# Reviewing a minibinder against a Bacillaceae PLP-dependent transferase

The starting design is a helical minibinder of 83 residues with no well-defined position on its target, a PLP-dependent transferase from Bacillaceae (possibly a single domain of the enzyme). All structures and binding outcomes here come from computational prediction, not from measurement.

Target sequence: MLLYIKLFKFLKGHPKVKDIYYPGDPEHPDYSIMKKQMKQAGGLLSFSLHGTKETAQHFMNQLELIKIAVSLGDTETLIQHPATMTHAVVPEEERLKMGIDNTLLRLSVGLEAWEDLKEDLEQALDKI

Starting binder sequence: GRRRLIERFIEESGKVLAAIARGESDAEVDRLFAAALAVVAEFDPDLAERMRREYLANRGLPSPEAYRAFDWLQQNVLHELAQ

This is the structural model for those sequences.
């Protein structure tokens, strides 16, 4: 089973995760665009948390293995918070209209062991 | 350096996202895209050409789809710039 499928199932089943977006989902309305544009389509997940913008920031700050970055990585798992990072210049109302809510996070999955990634995510989720 | 390049690209590409979200004209979105493209072209002309081709391939999509297409383009370019 591919690592990102394991991560998807873990996050989808977690009570603190509100929504999750999987770029490989053929039922996604933008599937053909995302498949065509993605160089590492199998390594990217988007999910949102229950709570506020500060909840997402606190969650990210609790991560010990996963690193906060604005870019995608090859070997290291990276996480970004569009509302405060890549999409900060987009007004909040417009971000929300387009599905970039205040707790949305983008996870670029690297090459770490599944167990290590799960442990880091779970311990950080426990602290929000 | 590379961090300044990435920061400039995020700023200029963010303006494109905002314009698409506001429903600005194709001409205004194109103008803002050209600014973001110019940032990439200074560093990596081959990447800039691939960026331009993908942007044009998705031009004219309805606003939600146009936004998502450019959002993914931004992520792919950020990935390339970080290499």
């Amino acid at each position: 089973m591919l690592l990102y499928i394991k991560l998807f199932k873990f996050l989808k089943g977690h009570p603190k995760v509100k929504d999750i977006y999987y770029p490989g989902d053929p039922e996604h309305p933008d599937y053909s665009i995302m498949k065509k544009q993605m160089k590492q389509a199998g390594g990217l997940l988007s999910f949102s948390l229950h709570g506020t913008k500060e909840t997402a920031q606190h969650f990210m700050n609790q991560l010990e293995l996963i690193k906060i970055a604005v870019s995608l990585g090859d070997t290291e798992t990276l996480i970004q918070h569009p509302a405060t990072m890549t999409h900060a210049v987009v007004p909040e109302e417009e971000r929300l209209k387009m599905g970039i809510d205040n707790t949305l996070l983008r996870l670029s999955v690297g090459l770490e062991a599944w167990e290590d990634l799960k442990e880091d995510l779970e311990q950080a989720l426990d602290k929000i | 350096g590379r961090r300044r390049l990435i920061e400039r690209f995020i700023e200029e590409s963010g303006k494109v996202l905002a314009a698409i979200a506001r429903g600005e004209s194709d001409a205004e979105v194109d103008r803002l895209f050209a600014a973001a493209l110019a940032v990439v072209a200074e560093f990596d002309p081959d990447l800039a050409e691939r960026m331009r081709r993908e942007y044009l391939a998705n031009r004219g999509l309805p606003s939600p789809e146009a936004y998502r297409a450019f959002d993914w383009l931004q992520q792919n370019v950020l990935h390339e710039l970080a290499q």

Each mutant is built on the running best and compared with it, beginning with this design. Every swap is in the binder.

## Asparagine 76 to glutamate

What is modeled here is asparagine 76 to glutamate, and it appears to leave binding about the same. Glu76 adds a negative charge to the binder's fourth helix but only grazes the target's Gln37, probably too little contact to matter. The swap is not kept.

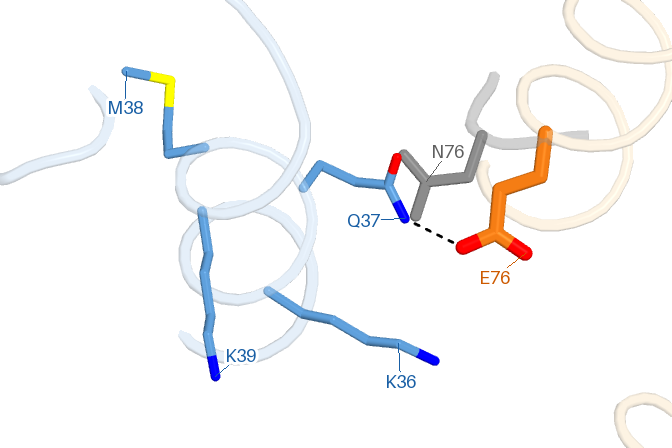
Asparagine 76 to glutamate near the target's Lys36, Gln37, Met38 and Lys39, with the old side chain gray, the new one orange and target residues blue. Here and below, any dashes link polar atoms that lie close in one sampled model; the text follows the consensus of the predictions, so the two can differ.

## Asparagine 58 to aspartate and leucine 78 to glutamine

Applied to the running best, asparagine 58 to aspartate with leucine 78 to glutamine is predicted to disfavor binding. The pair adds a charge to the third helix and makes a nonpolar position on the fourth polar. The binder's placement is uncertain before and after, so contacts cannot explain the loss. Both swaps are dropped.

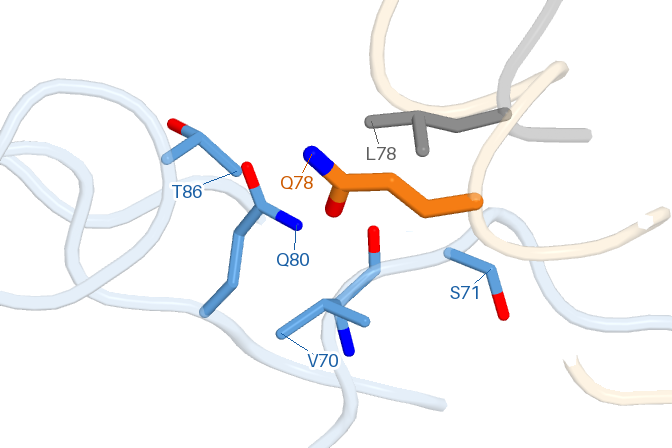
Leucine 78 to glutamine, with the target's Val70, Ser71, Gln80 and Thr86.

## Leucine 17 to tyrosine and asparagine 76 to glutamate

A quick pass on leucine 17 to tyrosine with asparagine 76 to glutamate suggests a drop in predicted binding. Glu76 alone makes little difference, so suspicion falls on the bulky Tyr17 in the first helix, though there is no reliable pose to confirm a clash. Neither is retained.

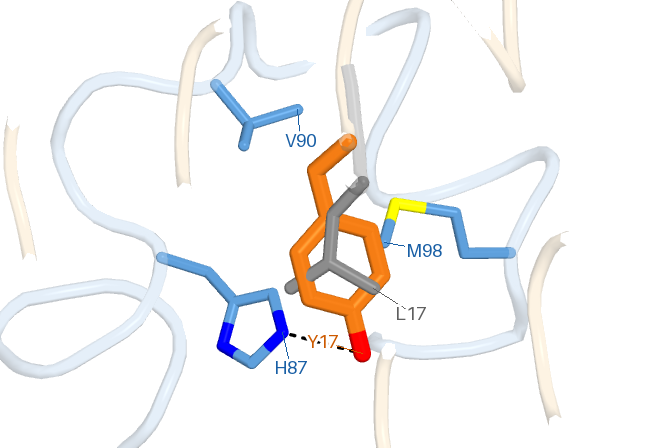
Leucine 17 to tyrosine, with the target's His87, Val90 and Met98.

## Leucine 17 to methionine and histidine 79 to tryptophan

Due to leucine 17 to methionine and histidine 79 to tryptophan, the modeled interaction is undermined. One side chain becomes more flexible and the other much larger, yet the binder still finds no settled position. The cost cannot be assigned to either, and the starting design stays.

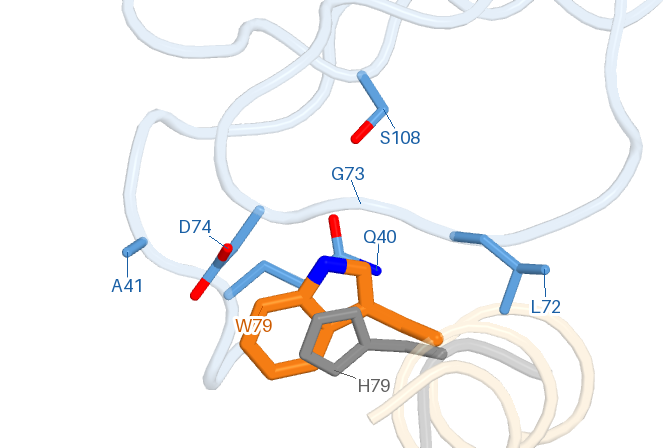
Histidine 79 to tryptophan, with the target's Gln40, Leu72, Gly73 and Asp74.

## Proline 64 to lysine and asparagine 76 to glutamate

Swapping proline 64 to lysine and asparagine 76 to glutamate renders the binder neither more nor less potent in prediction. Lys64, on the fourth helix, lies against the target's Met98, while Glu76 has no lasting partner. The new contact brings no clear gain, and the mutant is set aside.

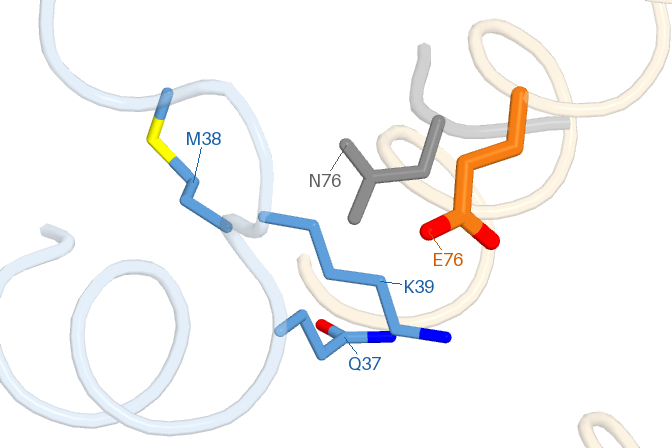
Asparagine 76 to glutamate, with the target's Gln37, Met38 and Lys39.

## Glutamate 54 to lysine and leucine 78 to phenylalanine

Predicted affinity after glutamate 54 to lysine and leucine 78 to phenylalanine is essentially unchanged. Reversing a charge on the third helix and adding a ring to the fourth leaves the placement unresolved, and neither swap carries forward.

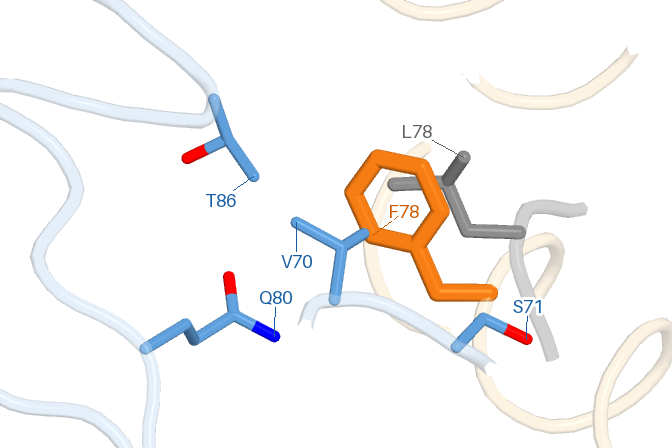
Leucine 78 to phenylalanine, with the target's Val70, Ser71, Gln80 and Thr86.

## Arginine 50 to glutamine and glutamine 74 to phenylalanine

This mutant models arginine 50 to glutamine with glutamine 74 to phenylalanine, and it appears to impair binding. The third helix loses a positive charge and the fourth loses a side chain capable of hydrogen bonding. Without a dependable pose the cause remains open. Both are discarded.

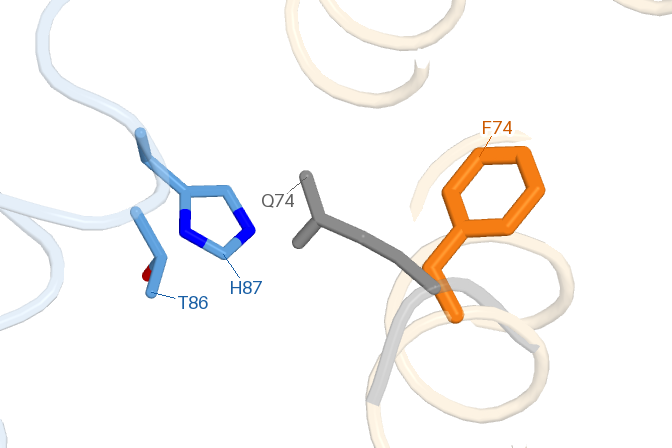
Glutamine 74 to phenylalanine, with the target's Thr86 and His87.

## Alanine 18 to arginine

On the running best, alanine 18 to arginine is computed to be binding-neutral. A long, charged side chain at this first-helix position does not settle the binder on the target, so Ala18 stays.

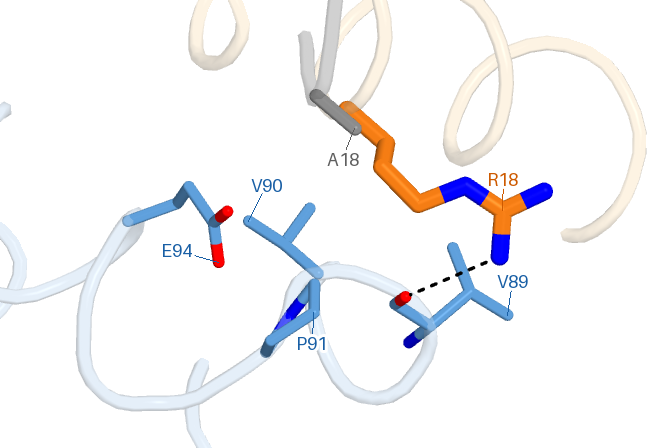
Alanine 18 to arginine, with the target's Val89, Val90, Pro91 and Glu94.

## Glutamate 65 to lysine

At a quick look, glutamate 65 to lysine seems binding-neutral in the model. Lys65, early in the fourth helix, rests against the target's Ile33, but that contact gives no evident advantage. The starting design remains the running best.

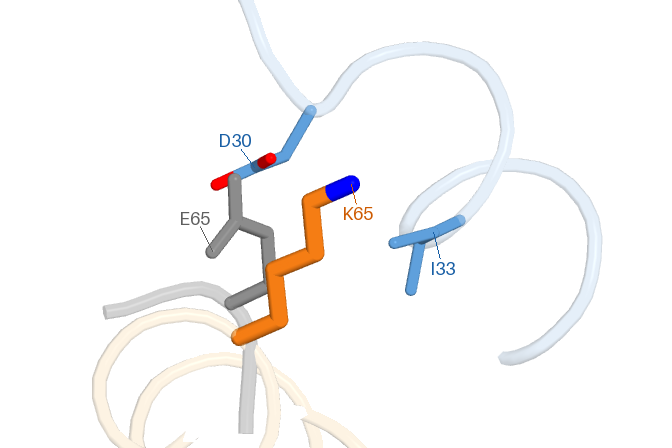
Glutamate 65 to lysine, with the target's Asp30 and Ile33.

## Arginine 22 to lysine

With arginine 22 to lysine, the predicted interaction is reinforced. The binder now takes a defined position, with Lys22 on its first helix lying against the target's Pro91 and Glu94. Both side chains are positive, so the gain plausibly comes from shape: lysine's slimmer tip may fit here more easily than arginine's broad guanidinium. This mutant becomes the running best.

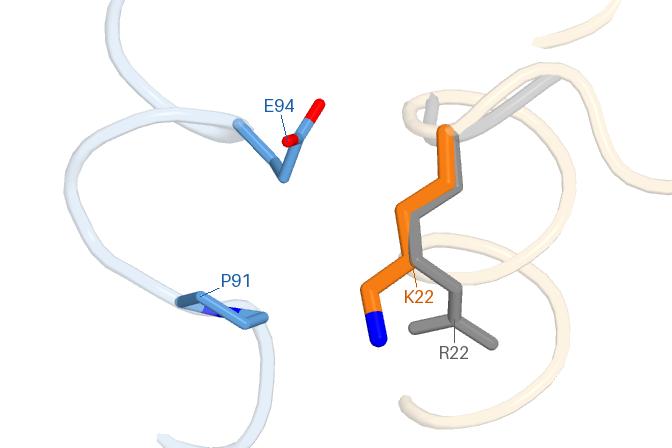
Arginine 22 to lysine, with the target's Pro91 and Glu94.

## Arginine 68 to leucine and glutamine 75 to methionine

Changing arginine 68 to leucine and glutamine 75 to methionine makes the binder far less potent in prediction. In the running best, Arg68 forms a salt bridge with the target's Asp30, and Gln75 hydrogen-bonds to the target's Gln80. The nonpolar replacements cannot reproduce these links, and the defined pose disappears. The fourth helix probably relies on one or both, and the original residues stay.

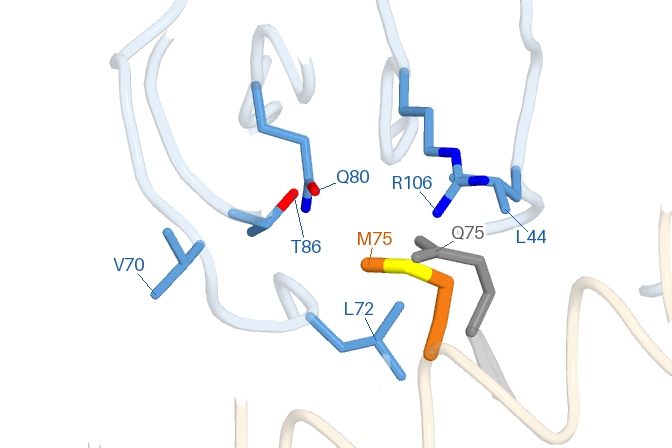
Glutamine 75 to methionine, with the target's Val70, Leu72, Gln80 and Arg106.

## Tyrosine 67 to phenylalanine

Computed affinity after tyrosine 67 to phenylalanine is greatly improved. Both rings sit against the target's His87, Met98 and Ile100, and they differ only by a hydroxyl. The likely reason is that this largely nonpolar pocket accommodates a plain ring better than one with a polar tip, which is costly to bury.

Elsewhere, the binder's Glu54 gains a hydrogen bond to the target's Gln37, and the binder's His79 stops packing against the target's Leu72. Phe67 joins Lys22 in the running best.

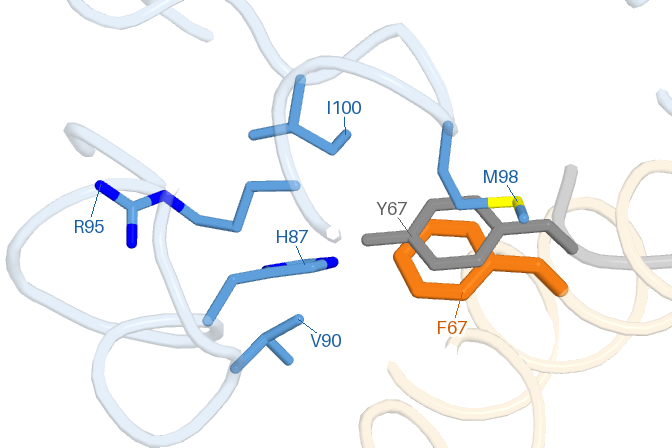
Tyrosine 67 to phenylalanine, with the target's His87, Val90, Met98 and Ile100.

## Proline 64 to lysine and histidine 79 to asparagine

Modeled next is proline 64 to lysine with histidine 79 to asparagine, which appears to enhance binding. Pro64 only brushes the target's Met98, whereas Lys64 lays its longer chain against it. Asn79 preserves the histidine's hydrogen bond to the backbone of the target's Leu72 and also nestles against that residue. The binder's Gln75 now reaches the target's Leu72 too, and hydrogen-bonds to the backbone of the target's Val70.

A closer fit at both ends of the fourth helix may explain the gain, but neither swap is tested alone. Both carry forward.

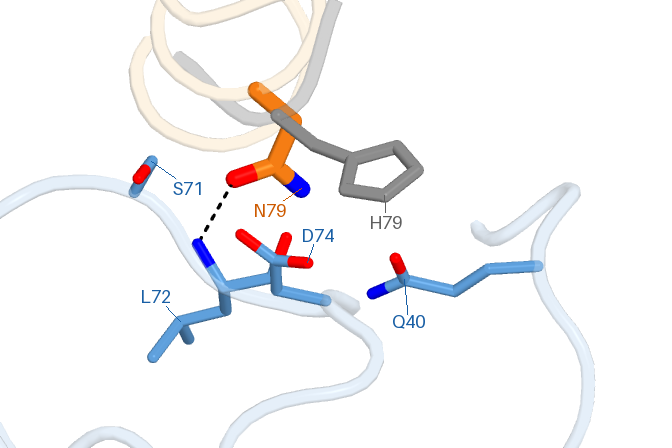
Histidine 79 to asparagine, with the target's Gln40, Ser71, Leu72 and Asp74.

## Isoleucine 10 to leucine and phenylalanine 67 to tyrosine

Applied to the running best, isoleucine 10 to leucine with phenylalanine 67 to tyrosine is predicted to disfavor binding strongly. Leu10 keeps the first helix's contacts with the target's Val70 and Thr86. Tyr67 gains a hydrogen bond to the target's His87 and stays against Met98, but loses Ile100.

The binder's Ala21 leaves the target's Met98, and the binder's Gln74 loses its hydrogen bond to the target's Thr86 backbone. The binder's Asp71 meets the target's His87, while the binder's Arg68 ends up near the target's like-charged Arg106. Given the earlier single swap at 67, the restored hydroxyl is the likelier culprit despite its hydrogen bond, though Leu10 may contribute. Neither is kept.

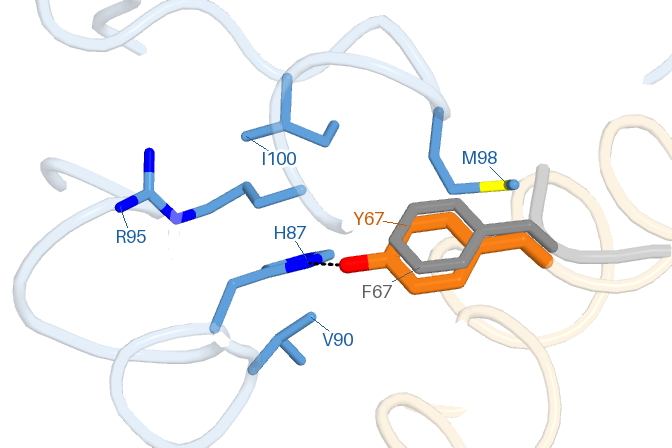
Phenylalanine 67 to tyrosine, with the target's His87, Val90, Met98 and Ile100.

## Lysine 22 to glutamate and leucine 78 to tyrosine

A quick pass on lysine 22 to glutamate with leucine 78 to tyrosine shows a large loss of predicted binding. Where Lys22 lies along the target's Pro91 and Glu94, Glu22 only skims Pro91, perhaps repelled by Glu94. Leu78 covers the target's Val70, but the larger Tyr78 meets the target's Gln80 instead.

The whole binder shifts. Its Ile10, Ala21 and Gln74 lose their respective contacts with the target's Val70, Glu94 and Thr86 backbone. New contacts from its Arg3, Phe67 and Gln75 evidently do not compensate. Either swap could drive the shift, and both are dropped.

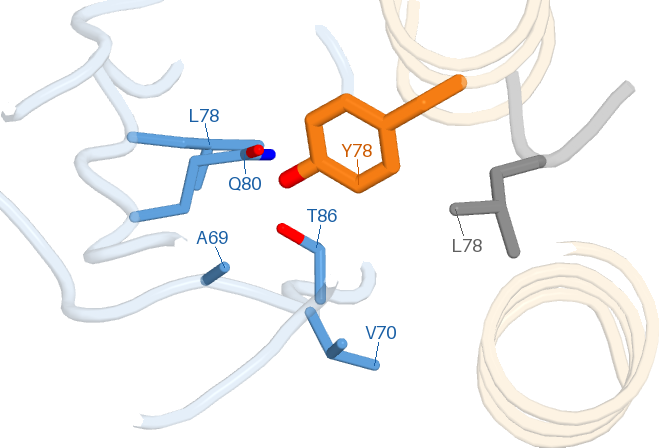
Leucine 78 to tyrosine, with the target's Ala69, Val70, Gln80 and Thr86.

## Arginine 68 to leucine and asparagine 79 to arginine

Due to arginine 68 to leucine and asparagine 79 to arginine, the computed interaction is weakened. Arg68 touches the target's Pro29 in the running best, while Leu68 sits against the target's Asp30 and Ile33 with no charge to offer the aspartate. Arg79 gives up the asparagine's hydrogen bond to the target's Leu72 backbone and makes only glancing contacts nearby.

The binder's Lys64 now forms a salt bridge with the target's Asp30, and the binder's Glu65 engages the target's Ile33 and Gln37. Meanwhile, the binder's Trp72 loses the target's Asp30 and Met34. The lost bond at 79 is a plausible cause, though both mutants with Leu68 fare worse. The running best stands.

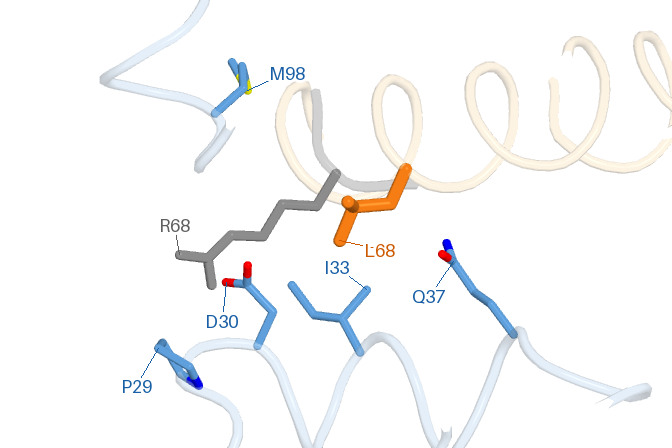
Arginine 68 to leucine, with the target's Pro29, Asp30, Ile33 and Gln37.

## Asparagine 58 to serine and tryptophan 72 to lysine

Swapping asparagine 58 to serine and tryptophan 72 to lysine renders the binder more potent in prediction. Asn58 only grazes the target's Gln37, but Trp72 hydrogen-bonds to the target's Asp30 and spreads across its Ile33, Met34, Met38, Leu44 and Arg106. Neither replacement holds a steady contact, and the binder's Ala69 backbone loses its hydrogen bond to the target's Gln37.

These losses do not explain the gain. Removing the bulky ring may let the fourth helix seat better, but that is speculation, and the swaps are not tested separately. Both are kept.

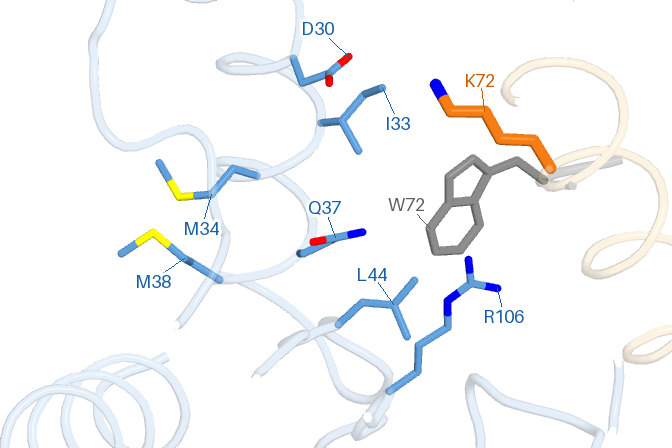
Tryptophan 72 to lysine, with the target's Asp30, Ile33, Met34, Met38, Leu44 and Arg106.

## The resulting design

The best design overall carries Lys22, Ser58, Lys64, Phe67, Lys72 and Asn79. It is predicted to bind far better than the start, through a well-defined interface formed by its first and fourth helices.

Final binder sequence: GRRRLIERFIEESGKVLAAIAKGESDAEVDRLFAAALAVVAEFDPDLAERMRREYLASRGLPSKEAFRAFDKLQQNVLNELAQ

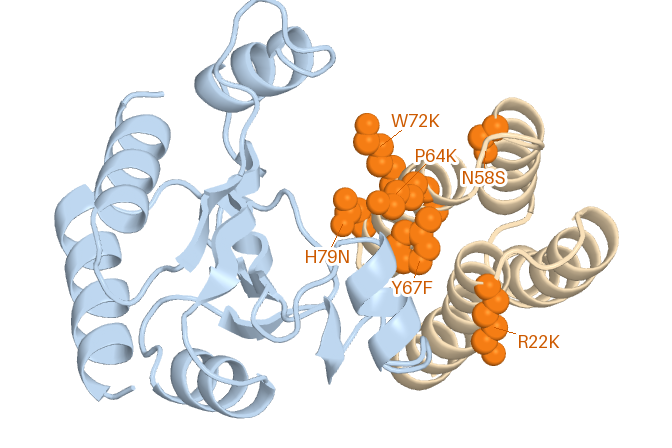
The final complex, with the target pale blue, the binder pale orange and side chains that differ from the start as orange spheres.

## What this target wants from a binder

The predictions favor a plain aromatic ring at binder position 67, against the target's His87, Met98 and Ile100, and lysine at 22, beside the target's Glu94. These have the firmest evidence, since each helps as a single swap.

The remaining preferences rest on paired swaps and the final structure. Compact nonpolar side chains suit the target's loops and adjoining helix: the binder's Ile10 and Leu78 cover Val70, its Leu17 meets His87, its Ala18 meets Val90, and its Ala21 and the hydrocarbon stem of its Lys64 meet Met98.

Along the fourth helix, the predictions favor matched charges, with the binder's Arg68 paired to the target's Asp30 and its Asp71 to the target's Arg106. They also favor amides: the binder's Gln74, Gln75 and Asn79 hydrogen-bond to the target backbone at Thr86, Val70 and Leu72, respectively, with Gln75 also bonding to the target's Gln80.

The clearest thing to avoid is a hydroxyl on the ring at binder position 67. The models also caution against an acid at 22, tyrosine at 78, bulky residues at 79 and nonpolar replacements at 68, 74 or 75, although each is tested only alongside another swap. Extensive contact is not enough to justify a residue, since predicted binding improves in the mutant that gives up Trp72.